Interviewer: What surface does this minibinder cover on its target, an RNA-binding protein from Gammaproteobacteria?

Target: MIVADNGLTEGVLAELERALNDHELIKVQLRVAEREDRLAAIEALCQSGRAELVQVIGKMALLYRKNPKPNRNLSNVIRHQG

Starting binder: GEDLSDILSPAEIRALLDFYWMGAVYLERQGDRRGLRRLRRQFREYRPGFDEVARNDPDRQAMIRFILQ

The predicted pose of the binder on its target:
Amino acid sequence: MIVADNGLTEGVLAELERALNDHELIKVQLRVAEREDRLAAIEALCQSGRAELVQVIGKMALLYRKNPKPNRNLSNVIRHQG
Amino acid sequence: GEDLSDILSPAEIRALLDFYWMGAVYLERQGDRRGLRRLRRQFREYRPGFDEVARNDPDRQAMIRFILQ
């Protein structure tokens, strides 16, 4: 999913919730120029989604939230247990 | 290994690289060393395609380095 200069809009937060429920482990691309603004967006995403920040590389963040009833076809965690 | 550029677009190869990065980060945090070895073996088989799409892309170059550590 992508977060741009408009920040954490209602639409972004709804997409975040759906992505975490479906996939558990998600990549977020931060199309935000300033590093401090990117870090603030990441923190707000983790708070709003009740998600853990797993890794950051450049403008990419990896977020995780366990779904107690995961969809085996959509979960990125189940696919990696391999 | 297999040349991904024969069957996948550059955008598809970048998405696959990002997926291997996500898997490597997760498996490392879980301490799943056998899973990491399997993932790295698969990744190395397709590495020429990943190296090509990461040209002039420092973020994806860092992903490749992380996967292979």

Designer: Mainly the face of a sheet, where target Leu25, Ile57, Met60 and Leu62 offer hydrophobic footing beside Lys27, plus a flank around Arg79 and His80. The binder's first helix lies across it, with help from the third. All structures and outcomes here are computer predictions, with nothing measured in a lab.

Interviewer: The starting binder is our reference, its best version so far. The first candidate is R29K+R38D+D59T. Binder Arg29 forms a salt bridge with target Glu52 and touches Val54, Arg38 grazes target Gly82, and Asp59 rests against target Gly58. Is it predicted to bind worse?

Designer: Yes, far worse, with no reliable placement on the target. Lysine keeps the charge but may not reproduce arginine's broad contact, though any of the mutations could be responsible.

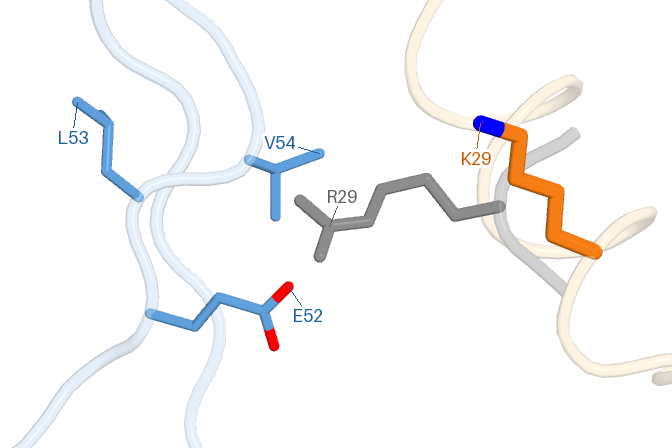
R29K near target Glu52 and Val54, with the old side chain gray, the new one orange and target residues blue. Each close-up shows one of several predicted models, with close polar atoms joined by dashes; some don't hold up in repeat predictions, and the text doesn't count them.

Interviewer: Binder Phe66 only brushes target Gln55. In the model, does F66E tighten or loosen the complex?

Designer: It loosens it, and the binder's position becomes uncertain. So faint an original contact doesn't explain the loss.

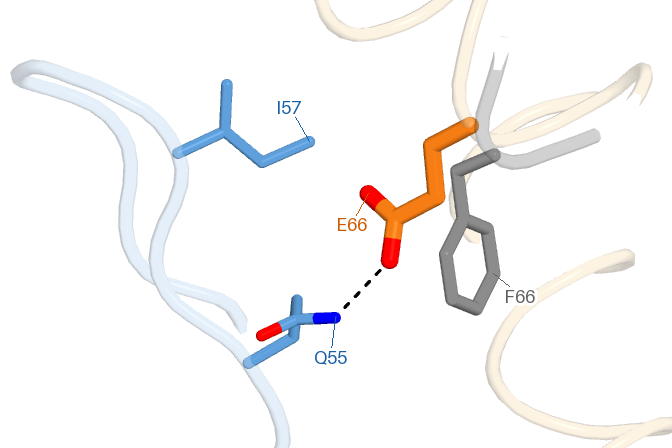
F66E beside target Gln55 and Ile57.

Interviewer: Binder Gln42 has no lasting contact, Arg60 sits near target Lys27, and Met63 touches target Ile57 and Met60. What's the likely effect of Q42R+R60Y+M63I?

Designer: Likely a large gain, making this the reference. Binder Tyr60 hydrogen-bonds to target Lys27 and leans on target Met60, Ile63 keeps Ile57, and Arg42 stays unengaged. Binder Trp21 and Met22 now reach Lys27 too, and the Gly23 backbone bonds to target His80. Replacing repulsion between positive charges with a hydrogen bond plausibly helps, but that mutation isn't isolated.

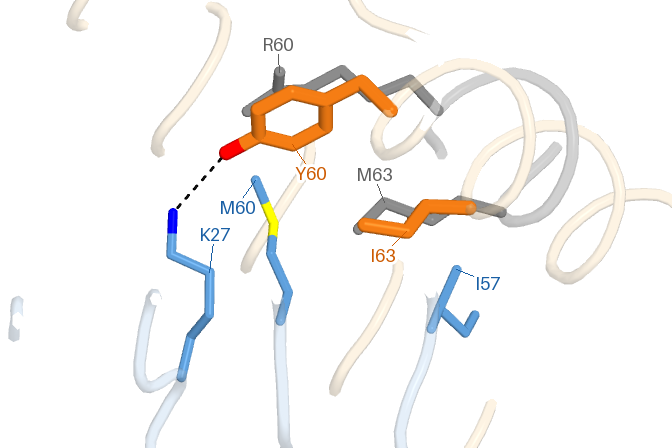
R60Y and M63I with target Lys27, Ile57 and Met60.

Interviewer: Binder Phe19 lies against target Arg79 and His80, Met22 spans target Leu25, Ile26, Lys27, Leu62 and Asn76, and Val25 covers target Val54 and Leu62. Is F19T+M22Q+V25M predicted to disrupt association?

Designer: Yes, severely, and no dependable arrangement emerges. Glutamine puts a polar amide on a greasy patch, and methionine may crowd the space valine fills.

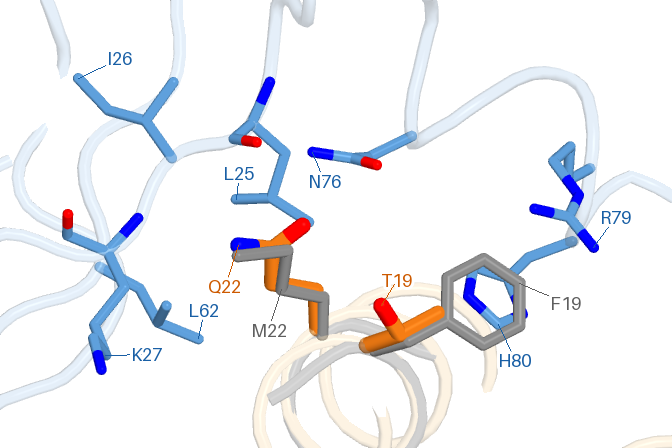
M22Q and F19T laid onto the earlier design's pose, near target Leu25, Leu62, Arg79 and His80.

Interviewer: What's the verdict on F19T+W21M+Y60Q? Besides Phe19, it replaces Tyr60, partner of target Lys27 and Met60, and Trp21, which touches target Lys27, Ile57, Met60 and Leu62 and hydrogen-bonds to Gln55.

Designer: Unfavourable, with much weaker predicted binding. Thr19 just skims Arg79, Met21 loses Gln55 and Met60, and Gln60 has no stable partner. Binder Asp59 and Ile63 pick up contacts, apparently too little to replace the aromatic rings.

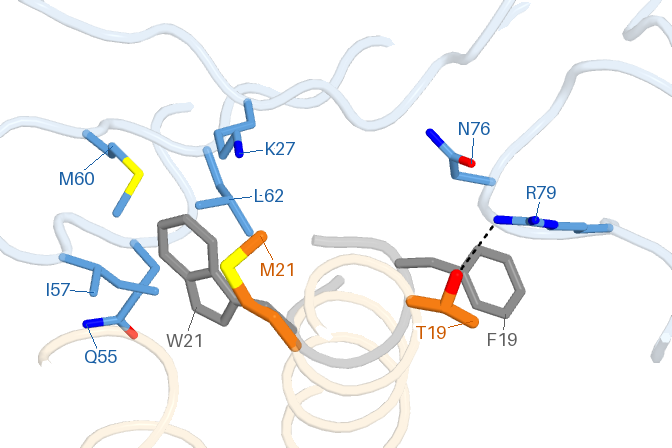
W21M and F19T with target Lys27, Ile57, Leu62 and Arg79.

Interviewer: Binder Arg14 has no consistent target contact. If R14E were built, would it beat the reference?

Designer: Most likely, yes, and it becomes the reference. Glu14 forms a salt bridge with target Lys27, which binder Asp18 also pairs with at the outset. Exchanging a positive charge for a negative one probably suits the lysine's surroundings.

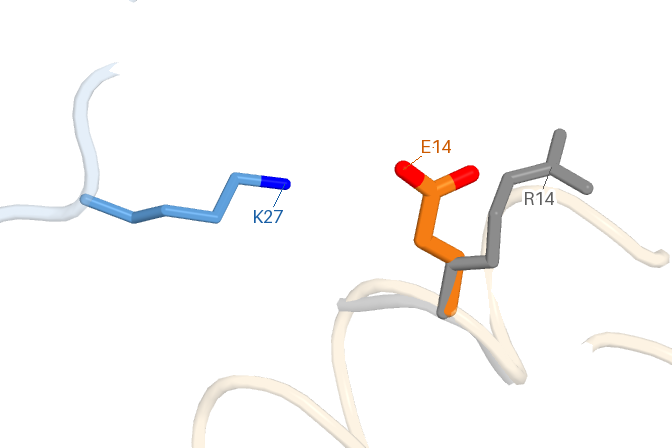
R14E with target Lys27.

Interviewer: Y20F+W21F+G23R changes the binder's unengaged Tyr20, its Trp21 on the sheet, and Gly23, whose backbone bonds to target His80. Is predicted binding worse?

Designer: Yes, much worse, with no trustworthy pose. Phenylalanine lacks the ring NH that tryptophan can offer target Gln55, and arginine may not fit where glycine approaches so closely.

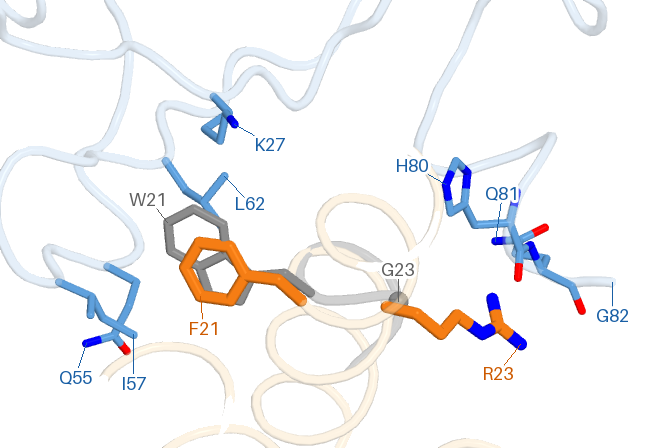
W21F and G23R near target Gln55, Ile57, Leu62 and His80.

Interviewer: Binder Glu14 pairs with target Lys27, while Met22 and Val25 share target Leu62. Does E14Y+M22T+V25Q tighten or loosen the modelled complex?

Designer: It loosens it greatly, leaving the binding mode unresolved. The charge pair is no longer possible and both hydrophobic side chains turn polar, which probably suits the sheet poorly.

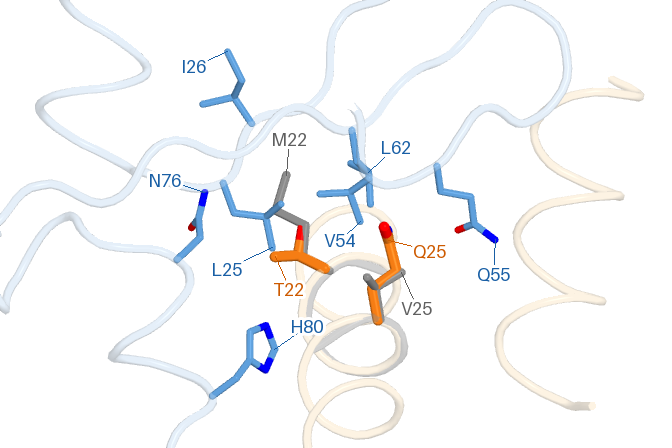
M22T and V25Q laid onto the earlier design's pose, near target Leu25, Val54 and Leu62.

Interviewer: Binder Ala15 has no regular partner, Phe19 meets target Arg79 and His80, and Phe66 now lies against target Gln55 and Ile57. What should we expect from A15D+F19E+F66E?

Designer: Likely no real change, so the reference stays. Glu66 keeps both neighbours and adds a hydrogen bond to Gln55. Asp15 finds no partner, Glu19 only grazes Arg79, and the binder's Glu14 salt bridge and Gly23 bond disappear. Gains and losses may cancel. F66E, costly earlier, is tolerated in this company.

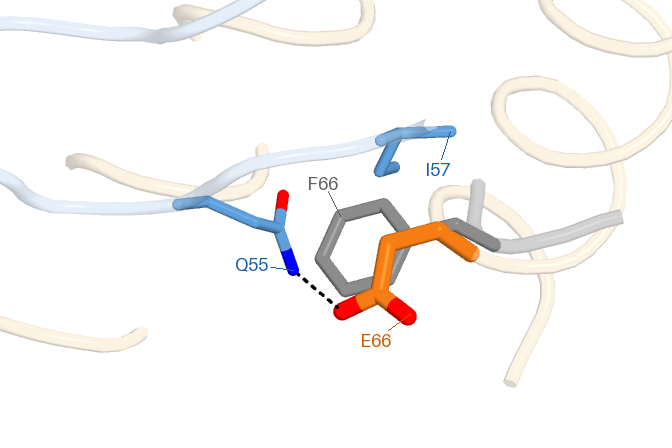
F66E with target Gln55 and Ile57.

Interviewer: Binder Asp51, in the second helix, makes no persistent target contact. Does D51E disrupt association?

Designer: No, predicted association is about the same, and we keep the reference. Glu51 is equally unengaged, as one might expect when the same charge stays away from the interface.

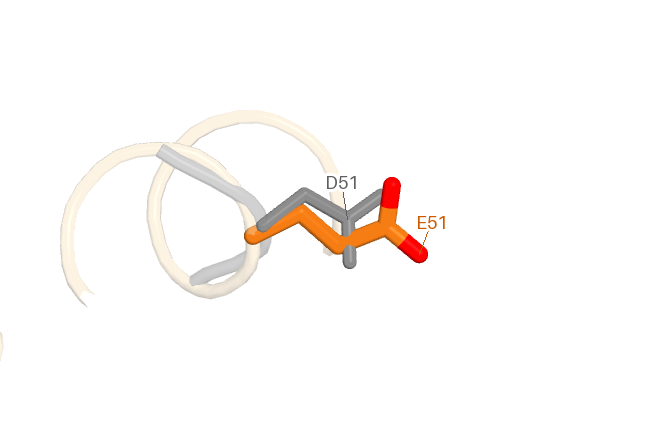
D51E, with no target residue close enough to draw.

Interviewer: F19Q+D59E+F66E changes Phe19 and Phe66 again, along with binder Asp59, which touches target Gly58 and bonds to the backbone of target Lys59. The verdict?

Designer: Favourable: predicted binding improves, and this is the new reference. Gln19 hydrogen-bonds to target Asn76 and Arg79, Glu59 keeps its contacts and also lies along Lys59, and Glu66 bonds to Gln55. Binder Leu27 reaches target His80, although the Glu14 bridge and Gly23 bond go. Since F66E also appears in a neutral candidate, Gln19 or Glu59 may make the difference, but neither is tested alone.

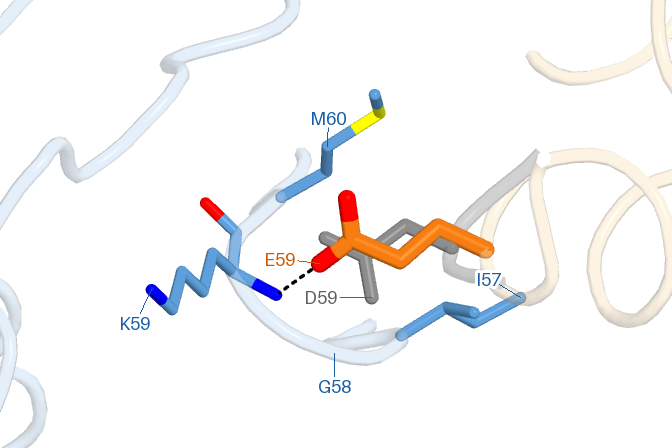
D59E with target Gly58, Lys59 and Met60.

Interviewer: Binder Gln19 bonds to target Asn76 and Arg79, Leu27 touches target His80, and Glu66 bonds to target Gln55. Would Q19F+L27Y+E66F, if built, beat the reference?

Designer: Probably not; it would fall far short, and the model can't settle on a complex. Both phenylalanines are present in earlier references, which casts suspicion on the bulky Tyr27, though losing the hydrogen bonds could matter too.

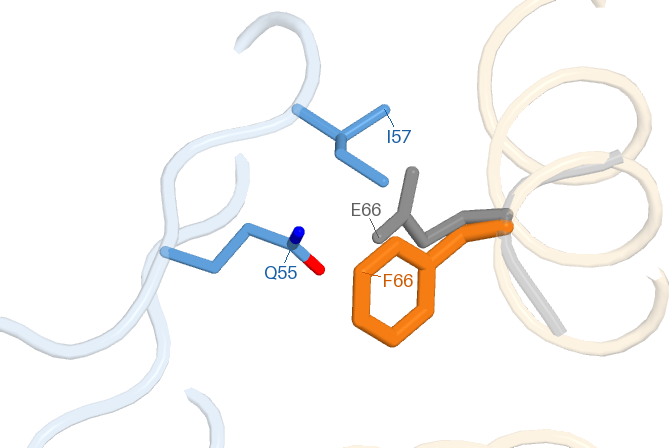
E66F laid onto the earlier design's pose, beside target Gln55 and Ile57.

Interviewer: Q19S+M22V+Y26T replaces Gln19, Met22 on the sheet, and binder Tyr26, which touches target Tyr64, Val77 and His80 and hydrogen-bonds to Gln81. Is it expected to bind worse?

Designer: Yes, by a wide margin. Ser19 merely brushes His80, Val22 retains only target Leu25 and Asn76, and Thr26 only Val77 and His80. These shorter side chains seem unable to reach across the surface.

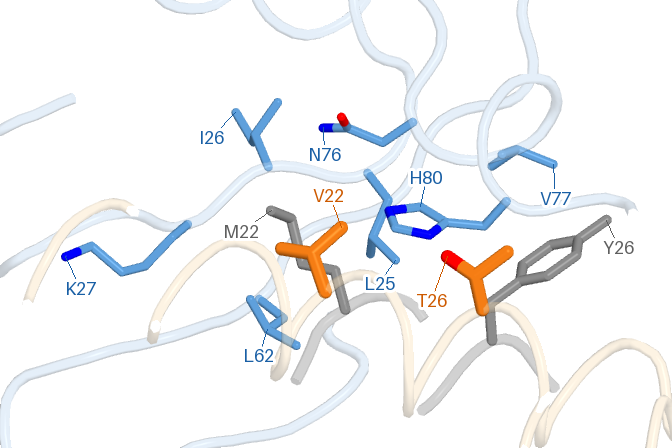
Y26T and M22V with target Leu25, Asn76, Val77 and His80.

Interviewer: Binder Asp18 pairs with target Lys27, Leu27 meets target His80, and Glu59 lies along target Gly58 and Lys59. Does D18A+L27M+E59S tighten or loosen the modelled complex?

Designer: It loosens it considerably. Ala18 hardly reaches Lys27, and Met27 has no steady hold. Ser59 keeps the backbone bond but rests on target Met60 instead of Lys59. The missing salt bridge is a plausible cause, though not an isolated one.

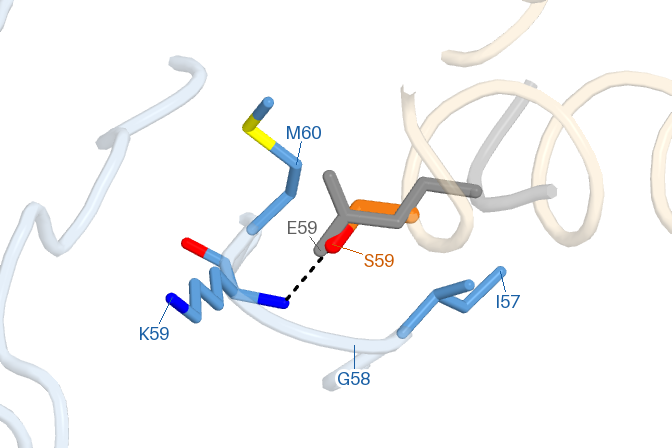
E59S with target Gly58, Lys59 and Met60.

Interviewer: What's the likely effect of W21Y+E59R+I63V? Binder Trp21 and Ile63 both touch target Ile57, and Glu59 adjoins target Lys59.

Designer: Likely a large loss, with no convincing docked structure. Tyrosine and valine offer less surface to cover Ile57, and arginine would bring like charge toward the lysine.

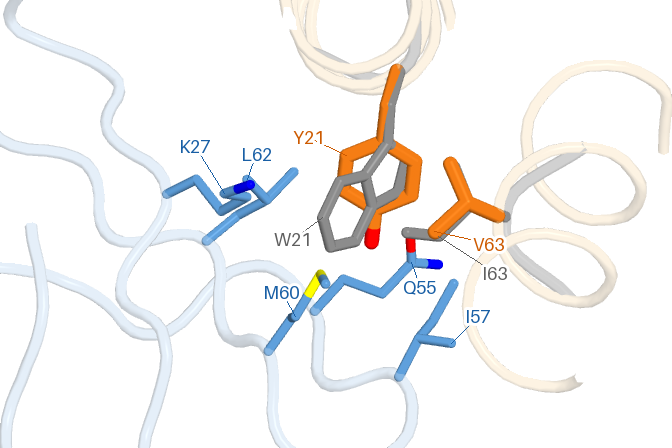
W21Y and I63V laid onto the earlier design's pose, near target Gln55, Ile57 and Met60.

Interviewer: Binder Gln19, Trp21 and Glu59 hydrogen-bond to the target's flank, sheet and loop respectively. Does Q19R+W21F+E59D disrupt association in the model?

Designer: Yes, badly, and the pose is uncertain. Asp59 serves in earlier references, so likelier causes are the smaller ring or a positive charge facing target Arg79.

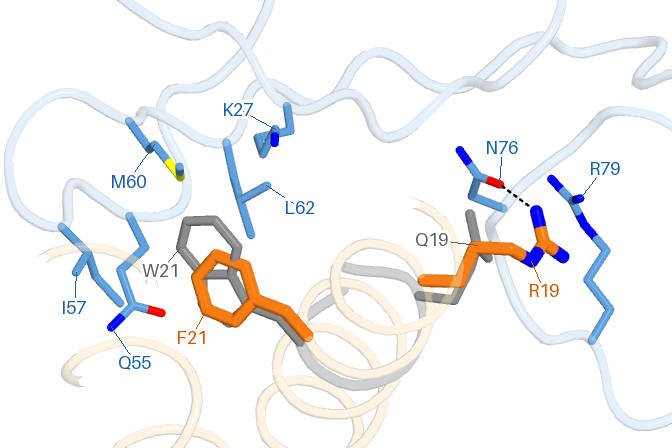
W21F and Q19R near target Gln55, Leu62, Asn76 and Arg79.

Interviewer: Binder Trp21 and Tyr60 both contact target Lys27 and Met60, and Val25 covers target Val54 and Leu62. What's the verdict on W21I+V25N+Y60W?

Designer: Unfavourable, with far weaker predicted binding and no credible placement. Isoleucine can't match tryptophan's breadth, asparagine is polar for that patch, and Trp60 lacks tyrosine's hydroxyl. Their shares can't be separated.

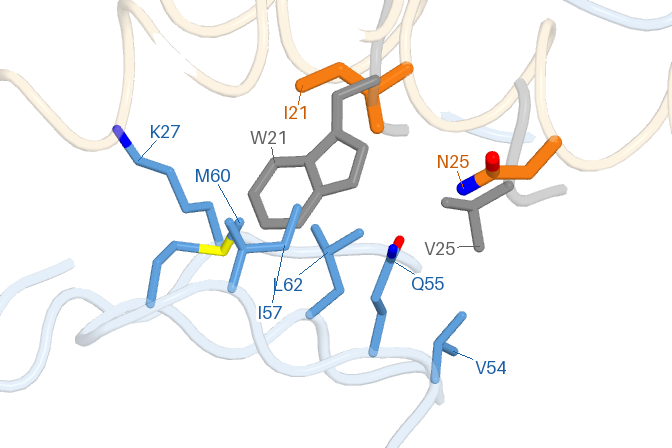
W21I and V25N near target Val54, Ile57, Met60 and Leu62.

Interviewer: Which design comes out best?

Designer: The one carrying R14E+F19Q+Q42R+D59E+R60Y+M63I+F66E. It is predicted to bind far better than the start, with a confidently modelled interface.

Final binder: GEDLSDILSPAEIEALLDQYWMGAVYLERQGDRRGLRRLRRRFREYRPGFDEVARNDPEYQAIIREILQ

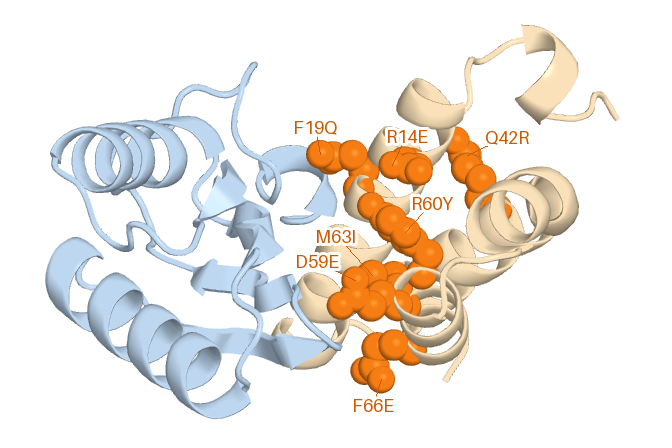
The whole final complex, with the target pale blue, the binder pale orange and side chains that differ from the start as orange spheres.

Interviewer: So what does this target want from a binder?

Designer: The predictions favor a hydrophobic centre with polar partners around it. On the binder, that means broad Trp21 over target Ile57, Met60 and Leu62, long Met22 and compact Val25 beside it, Tyr26 reaching target Val77 and Gln81, and Ile63 against Ile57. Target Lys27 prefers acidic or hydrogen-bonding neighbours, here binder Asp18 and Tyr60, and Glu14 helps even though its bridge doesn't persist. Around the rim, binder Gln19 bonds to target Asn76 and Arg79, Arg29 pairs with target Glu52, Glu59 meets the target's Lys59 loop, and Glu66 bonds to target Gln55, though its value depends on context.

The predictions argue against shrinking the central side chains, making them polar, or placing positive charge near target Lys27, Lys59 or Arg79. Every candidate replacing binder Trp21, Met22 or Val25 fares far worse in the model, but each carries other mutations, so the evidence is firmer for the pattern than for any single position.